# Nanobody variants against a TfoX C-terminal domain

The target was a bacterial TfoX C-terminal domain-containing protein.

Target sequence: MTQRLRDLKGFGPKSEVIFAQVGIHSVAEFMAIDPFDLYKILKQQVKGTGLNSIYAIIGAREGLHWLEVSRTRKTEILLRLDDMGIAPK

Starting nanobody, numbered sequentially along the chain: EVQLVESGGGLVKPGGSLRLSCAASGFTLIDYNNFWFRQAPGKEREFVSAIYWSGSTDYADSVKGRFTISRDNAKNSLYLQMNSLRAEDTAVYYCVTEDGGLQPGLFYWGQGTLVTVSS

Folding the sequences together gives this model.
Amino acid sequence: MTQRLRDLKGFGPKSEVIFAQVGIHSVAEFMAIDPFDLYKILKQQVKGTGLNSIYAIIGAREGLHWLEVSRTRKTEILLRLDDMGIAPK
Amino acid sequence: EVQLVESGGGLVKPGGSLRLSCAASGFTLIDYNNFWFRQAPGKEREFVSAIYWSGSTDYADSVKGRFTISRDNAKNSLYLQMNSLRAEDTAVYYCVTEDGGLQPGLFYWGQGTLVTVSS
């Protein structure tokens, strides 16, 4: 049985709608793109994209909810976003 | 109007039990991811438990085996059964809902219910 985007940890039917806006329709496509590149695309094209969105993308790849990612990896992620020039204010 | 209203908090002795309830209005809880968070005095809010859109559940390590999250479709309500309570469980407990999308900041939070575990 093929896993759907909505079946990834923390995602649901609404995540599929959002991913479709940026051309991602499968778990395979989601897994193939760098999570920070995906976040950058979402931040540019999807209203309401914020810091928790990158946590959610990383979490879904690793089987963790975004809250666990934020609790354990926030500093690491913020430094990477700052290097990319897209860190939140 | 979207609202989350927690109830069931109170004073309980260590080892005791409480059942927290969260009544939702303005939306259907089971279409979303639902959580309990807590905040002890002087500390940051922390994750307690989740029940996801899929029906799967997660618990913080500190509460596993003692707390059980559930929901009731007919009552549009979220519950947290808390057993074997400890002093460190003292906190304001919040009911939280997220849409499970890539915009996790679209959360609705209740006002909280205070749980005090004390001799």

All structures and outcomes here came from computational prediction, and none was measured in an experiment.

## Variant 1: Glu98Leu

Following Glu98Leu in the binder's CDR3, predicted binding to the target was reduced relative to the starting design. The mutation exchanged a carboxylate for a hydrophobic side chain. Neither design could be placed reliably on the target, so no contacts explained the loss. The starting design remained the running best.

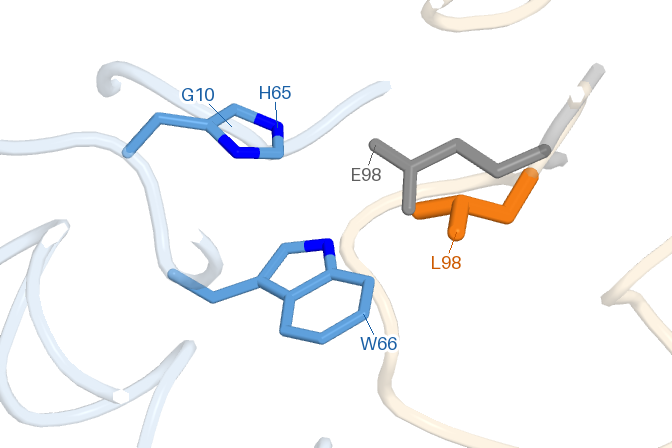
Glu98Leu, with the old side chain in gray, the new one in orange, and target residues Gly10, His65 and Trp66 in blue. Throughout, dashed lines are the polar contacts of just the one model drawn; the description keeps to bonds found in a majority of the models.

## Variant 2: Gly101Tyr

With Gly101Tyr included in CDR3, the binder was predicted to underperform the running best. Its position on the target was uncertain both before and after. An aromatic ring needs more room than glycine and allows fewer backbone conformations, and either could have mattered. Gly101 was kept.

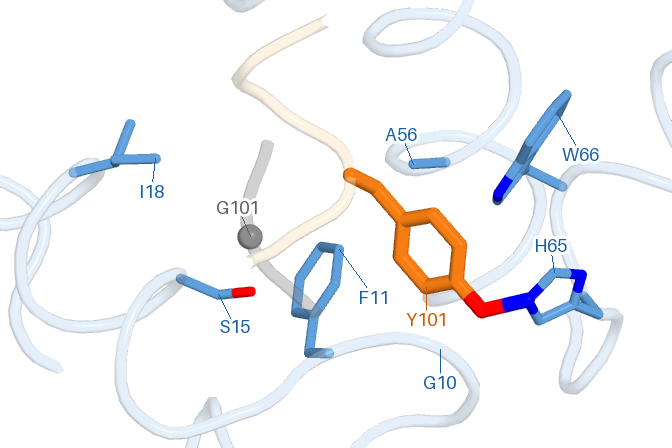
Gly101Tyr, shown with target residues including Gly10, Phe11, Ser15 and Ile18.

## Variant 3: Gly105Pro

Grafting Gly105Pro onto the running best loosened its predicted grip on the target. Again there was no dependable binding geometry to inspect. Proline restricts the backbone and removes an amide hydrogen, which may have been unfavorable at this point in CDR3. The mutation was dropped.

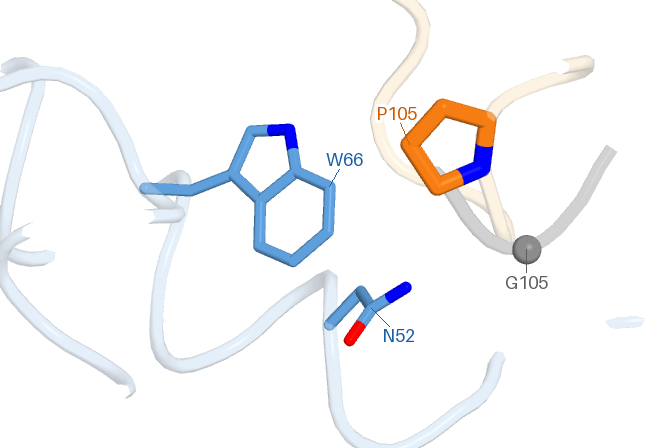
Gly105Pro, shown with target residues Asn52 and Trp66.

## Variant 4: Gly100Val

After Gly100Val, also in CDR3, modelled binding was weaker. Neither complex was defined well enough to compare contacts, although a beta-branched side chain could have hindered a turn that glycine allowed. The starting design was still the running best.

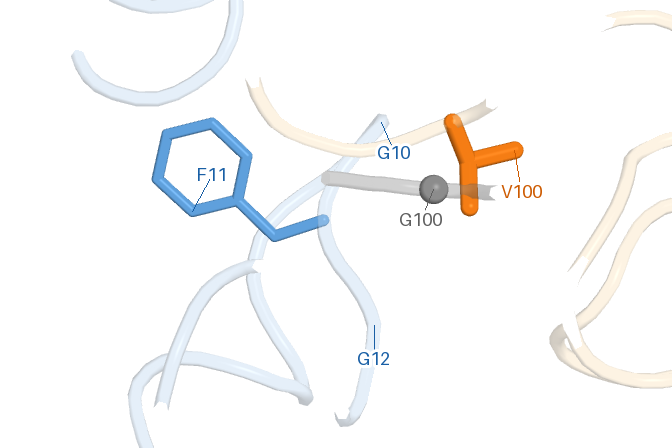
Gly100Val, shown with target residues Gly10, Phe11 and Gly12.

## Variant 5: Trp53Phe

With Trp53Phe in CDR2, the binder was predicted to outbind the running best by a wide margin. The tryptophan design had no reliable placement, whereas this one adopted a defined pose, with Phe53 resting against the target's Arg6, Gly12 and Pro13. The smaller ring plausibly fitted a surface that accommodated the indole poorly. This variant became the running best.

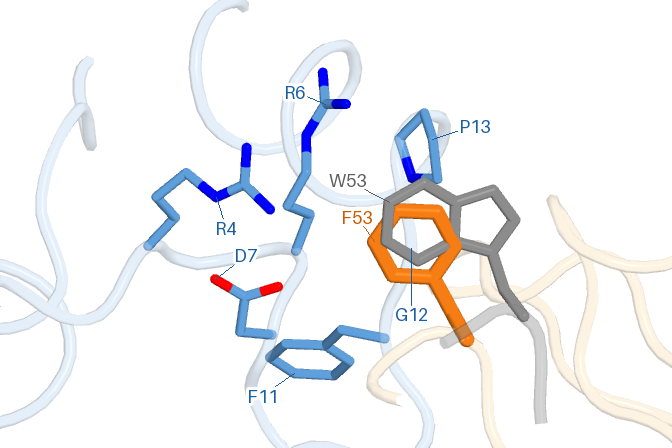
Trp53Phe, shown with target residues including Arg6, Gly12 and Pro13.

## Variant 6: Asp58Leu

Introducing Asp58Leu into CDR2 greatly loosened the predicted grip. Asp58 had formed a salt bridge with the target's Lys9, and with leucine the binder no longer had a well-defined position. Leucine has a similar shape but no charge, which suggested that the pairing with lysine helped anchor CDR2. Asp58 was retained.

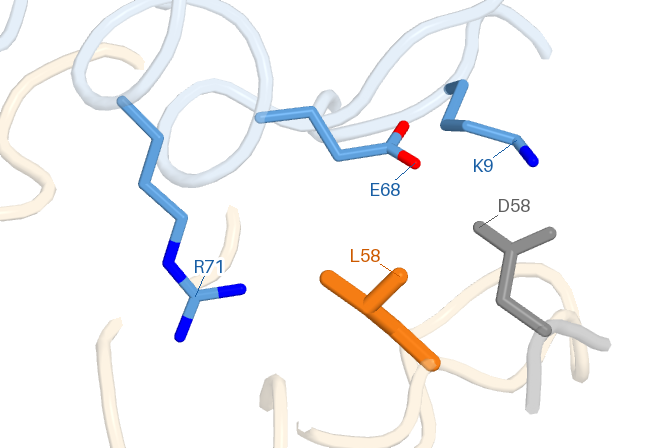
Asp58Leu, shown with target residues Lys9, Glu68 and Arg71.

## Variant 7: Pro104Ser

Following Pro104Ser in CDR3, computed binding was sharply reduced. Pro104 had nestled against the target's Asn52, Ala56 and Trp66, with a hydrogen bond from its backbone to Asn52. Ser104 instead made a backbone-to-backbone hydrogen bond with target Gly48.

Elsewhere, the binder's Phe37, Glu98 and Gln103 gained packing against target Leu67, Trp66 and Ile18, respectively, while its Leu102 lost target Leu42 and its Leu106 lost target Leu67. The new contacts apparently could not compensate for the proline ring and the two leucine contacts. Pro104 stayed.

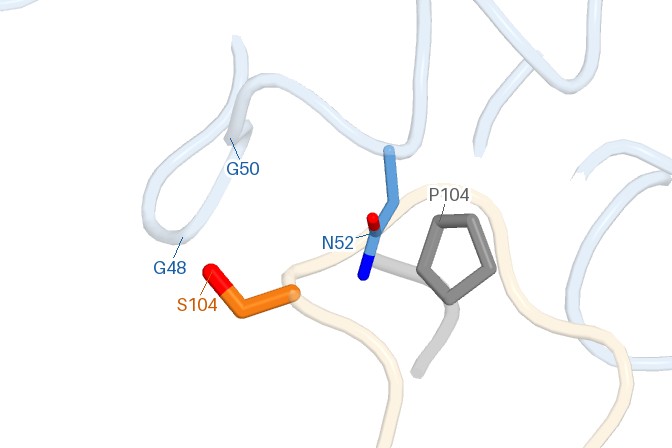
Pro104Ser, with the old binder laid onto the new pose and target residues Gly48, Gly50 and Asn52 drawn.

## Variant 8: Asn34Met

Carrying Asn34Met in CDR1, the binder was expected to outbind the running best. Neither side chain made a persistent contact with the target, and the binder's Pro104 lost its packing against target Ala56, so the contacts did not explain the gain. An indirect effect on the nanobody's own loops was possible. The mutation was carried forward with Trp53Phe.

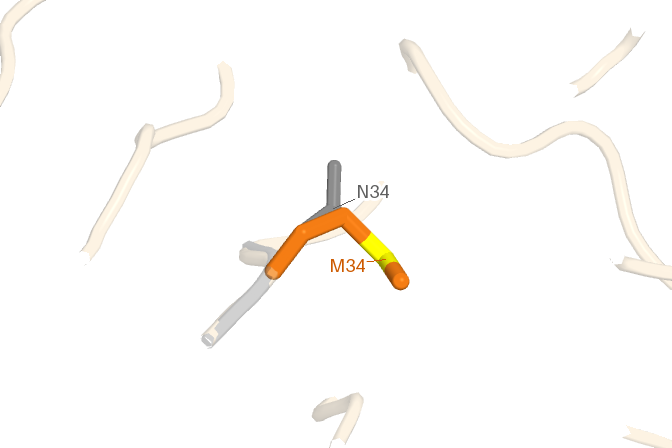
Asn34Met, with no target residue close enough to be drawn.

## Variant 9: Pro104Glu

Grafting Pro104Glu onto the running best weakened its modelled grip severely. Proline had contacted the target's Asn52, Ser53 and Trp66, its backbone hydrogen bonded to Asn52. With glutamate the pose shifted, and the new residue lay against target Gly50 and shared a backbone hydrogen bond with target Gly48.

The binder's Phe37 picked up target Leu67, and its Gly101 and Leu102 made new contacts with target Ser53. However, the bond from binder Gly100 to target Gly12 disappeared, as did packing between binder Leu102 and target Leu42. A flexible, charged residue seemed unable to hold CDR3 as proline had, and the mutation was discarded.

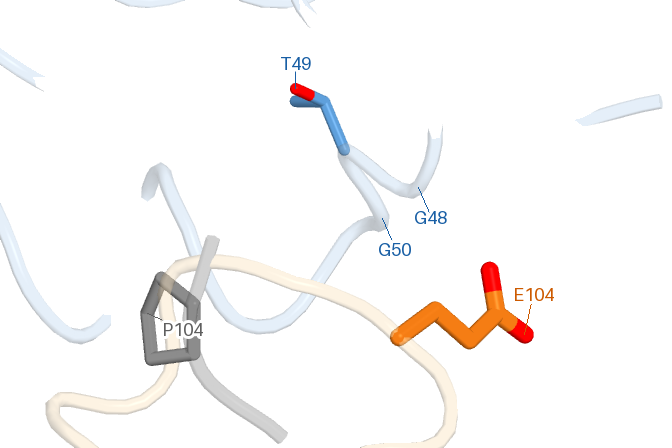
Pro104Glu, with the old binder laid onto the new pose and target residues Gly48, Thr49 and Gly50 drawn.

## Variant 10: Phe53Gly

After Phe53Gly, predicted binding fell steeply. The ring that had covered the target's Arg6, Gly12 and Pro13 was gone, and the complex could no longer be modelled with confidence. Together with the tryptophan result, this suggested that the site needed a side chain large enough to cover it, yet smaller than an indole. Phe53 was kept.

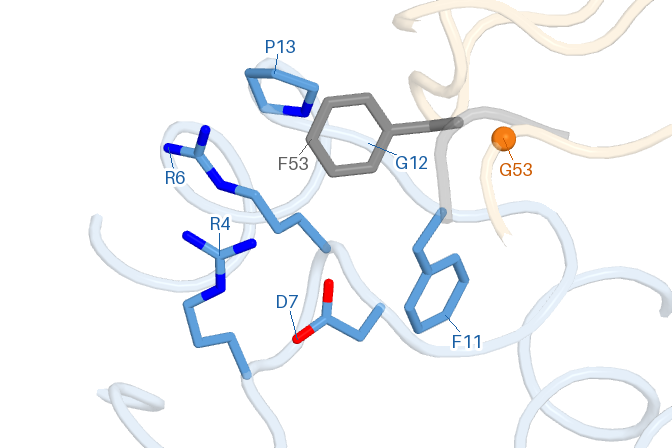
Phe53Gly, shown with target residues including Arg6, Gly12 and Pro13.

## Variant 11: Gly100Thr

With Gly100Thr included, the binder was predicted to fall far short of the running best. Threonine preserved glycine's backbone hydrogen bond with target Gly12, packed against that residue, and added a bond from its own backbone to target Ser15. The binder's Gln103 also gained a hydrogen bond to the backbone of target Lys47.

These added contacts did not account for the loss. Since valine had also fared worse here, beta-branching may have strained the loop. Gly100 remained.

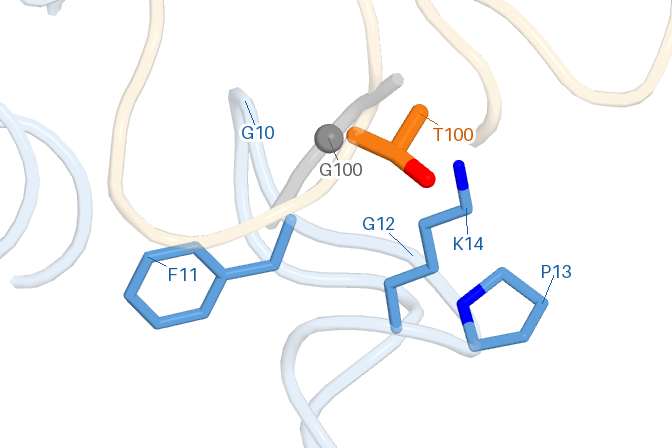
Gly100Thr, shown with target residues Gly10 through Lys14.

## Variant 12: Asn33Leu

Adding Asn33Leu in CDR1 improved the predicted grip on the target. Asn33 had hydrogen bonded to the backbone of target Gly10, and Leu33 packed against the same glycine instead. The binder's Glu98 gained packing with target Trp66, and its Pro104 regained target Ala56.

Glycine leaves the backbone accessible, and covering it with a nonpolar side chain may have been worth more than a hydrogen bond that competes with water. The running best now carried Asn33Leu, Asn34Met and Trp53Phe.

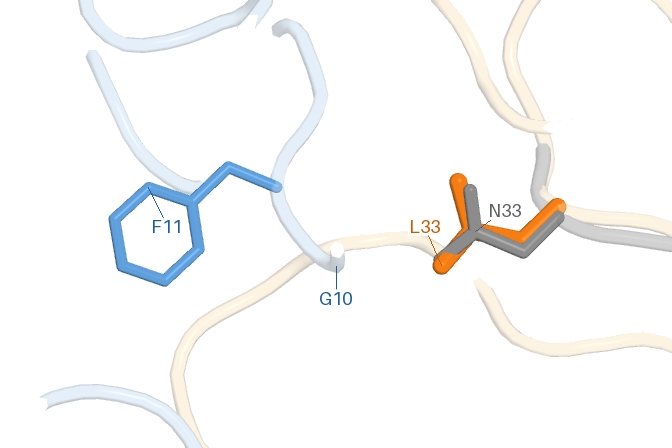
Asn33Leu, shown with target residues Gly10 and Phe11.

## Variant 13: Phe53Tyr

Following Phe53Tyr, predicted binding was essentially unaltered. Tyrosine maintained the packing against the target's Arg6, Gly12 and Pro13 and added a hydrogen bond to Arg6. The shared six-membered ring appeared to do the useful work, with the new bond perhaps only repaying the cost of taking the hydroxyl out of water. The running best kept Phe53.

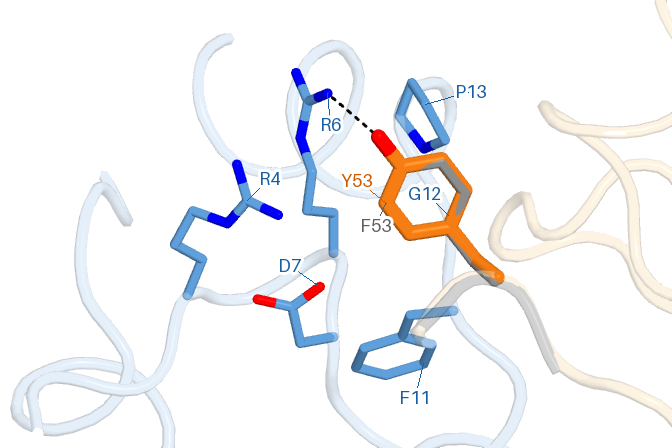
Phe53Tyr, shown with target residues including Arg6, Gly12 and Pro13.

## Variant 14: Asp31Tyr

With Asp31Tyr in CDR1, the binder was expected to track the running best closely. Both residues only grazed the target's Pro13. Tolerance of such a change in size and charge was consistent with a position at the rim of the interface. The mutation was not carried forward.

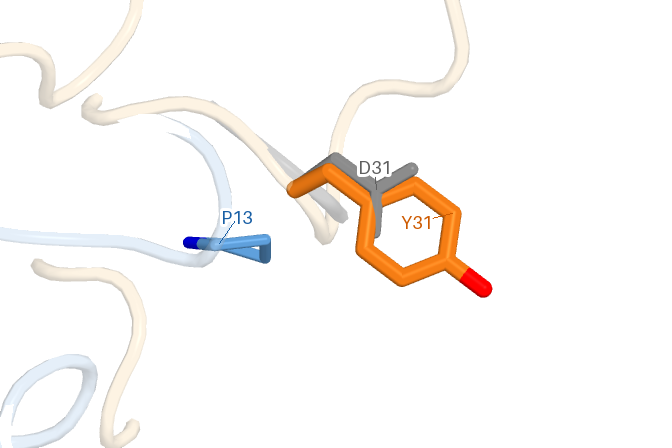
Asp31Tyr, shown with target residue Pro13.

## Variant 15: Gly101Trp

Grafting Gly101Trp onto the running best drastically loosened its computed grip. Gly101 had lightly brushed the target's Gly10, Lys14, Ser15 and Ile18, while the tryptophan variant had no trustworthy pose. As tyrosine had also been unfavorable, the glycine probably occupied a tight space or adopted a conformation unsuited to a large residue. Gly101 was retained.

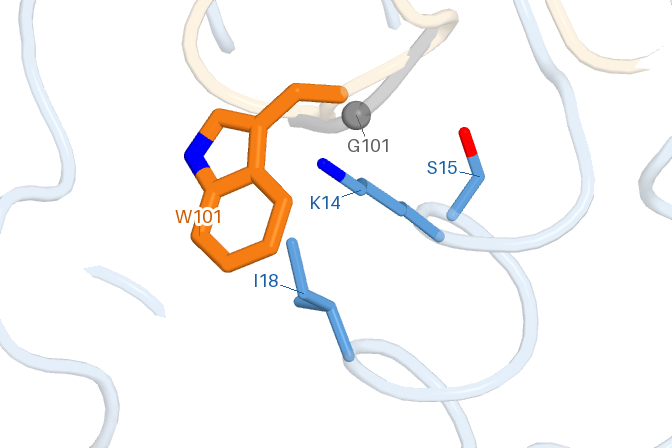
Gly101Trp, shown with target residues Lys14, Ser15 and Ile18.

## Variant 16: Asp99Glu

After Asp99Glu in CDR3, modelled binding was reduced. Asp99 had both packed against target Lys14 and formed a salt bridge with it, and glutamate kept only the salt bridge.

The binder's Gly101, Leu102 and Gln103 gained contacts with target Gly10, Ile57 and Lys47, respectively. Meanwhile, its Glu98 and Leu102 lost packing against target Trp66 and Ser15, and its Gly100 lost the backbone bond with target Gly12. One extra methylene seemed to preserve the charge pair at the expense of the surrounding loop's fit. Asp99 stayed.

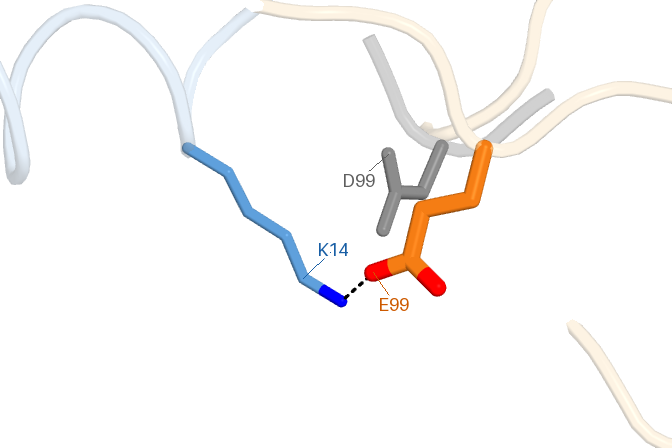
Asp99Glu, shown with target residue Lys14.

## Variant 17: Pro104His

With Pro104His included, the binder was predicted to underperform the running best by a large margin. His104 made no lasting target contact, giving up proline's interactions with Asn52, Ala56 and Trp66.

The binder's Gly100 traded its hydrogen bond with target Gly12 for one to Ser15, its Gln103 bonded to the backbone of target Lys47, and its Leu102 lost target Ser15 and Leu42. The disturbance thus appeared to spread along CDR3. The running best was unchanged.

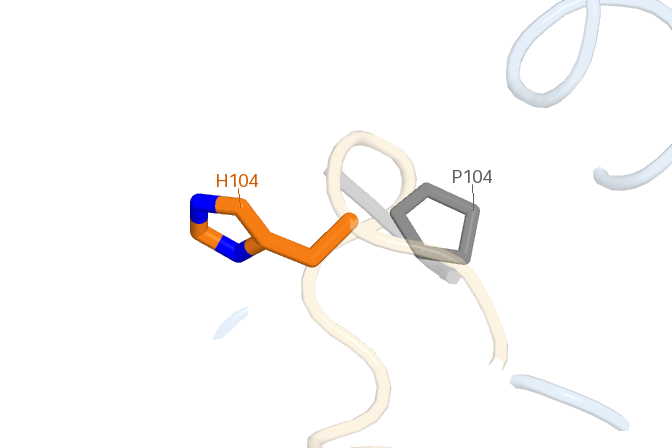
Pro104His, with the old binder laid onto the new pose and no target residue close enough to be drawn.

## Variant 18: Pro104Arg

Placing Pro104Arg in the running best greatly weakened its predicted grip. Arginine kept proline's backbone bond to target Asn52 and its packing against Asn52, Ala56 and Trp66, and added a hydrogen bond to the backbone of target Gly10. The binder's Gly100 gained a bond to target Ser15, while its Leu102 lost packing there.

The contacts alone explained little of so large a drop. Every replacement of Pro104 had cost Leu102 at least one packing partner, suggesting that proline's rigidity helped position its neighbors. The mutation was dropped.

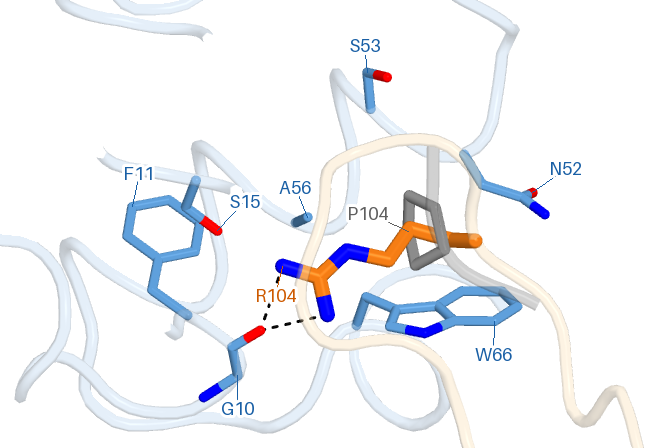
Pro104Arg, shown with target residues including Gly10, Asn52, Ala56 and Trp66.

## The final design

The overall best was variant 12, combining Asn33Leu, Asn34Met and Trp53Phe. It had a confidently modelled interface and was predicted to bind far better than the starting design.

Final sequence: EVQLVESGGGLVKPGGSLRLSCAASGFTLIDYLMFWFRQAPGKEREFVSAIYFSGSTDYADSVKGRFTISRDNAKNSLYLQMNSLRAEDTAVYYCVTEDGGLQPGLFYWGQGTLVTVSS

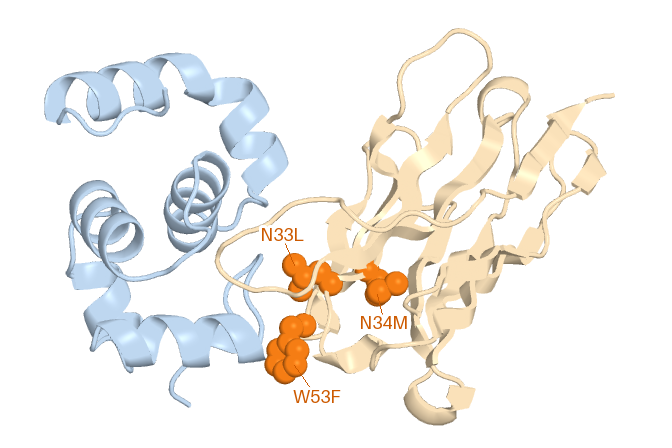
The whole final complex, with the target in pale blue, the binder in pale orange and the side chains that differ from the start as orange spheres.

## What this target wants from a binder

In CDR2, the predictions favored phenylalanine or tyrosine at position 53 against the target's Arg6, Gly12 and Pro13, and aspartate at 58 to pair with target Lys9. In CDR1, they preferred leucine to asparagine at 33, over target Gly10, and methionine to asparagine at 34, for reasons the contacts did not reveal. Position 31 accepted either aspartate or tyrosine.

In CDR3, they favored Glu98, which hydrogen bonded to target His65 and Trp66, the short Asp99 beside target Lys14, glycines at 100 and 101, and Pro104 against target Asn52, Ala56 and Trp66. The binder's Leu102 sat among the target's Phe11, Ser15, Ile18, Phe19 and Leu42, suggesting a hydrophobic anchor, although no variant tested it.

The predictions disfavored tryptophan or glycine at 53, leucine in place of the acids at 58 and 98, a longer acid at 99, beta-branching at 100, large aromatics at 101, proline at 105 and every replacement tried for Pro104. Overall, they appeared to reward well-sized side chains and a preserved CDR3 shape more than additional hydrogen bonds.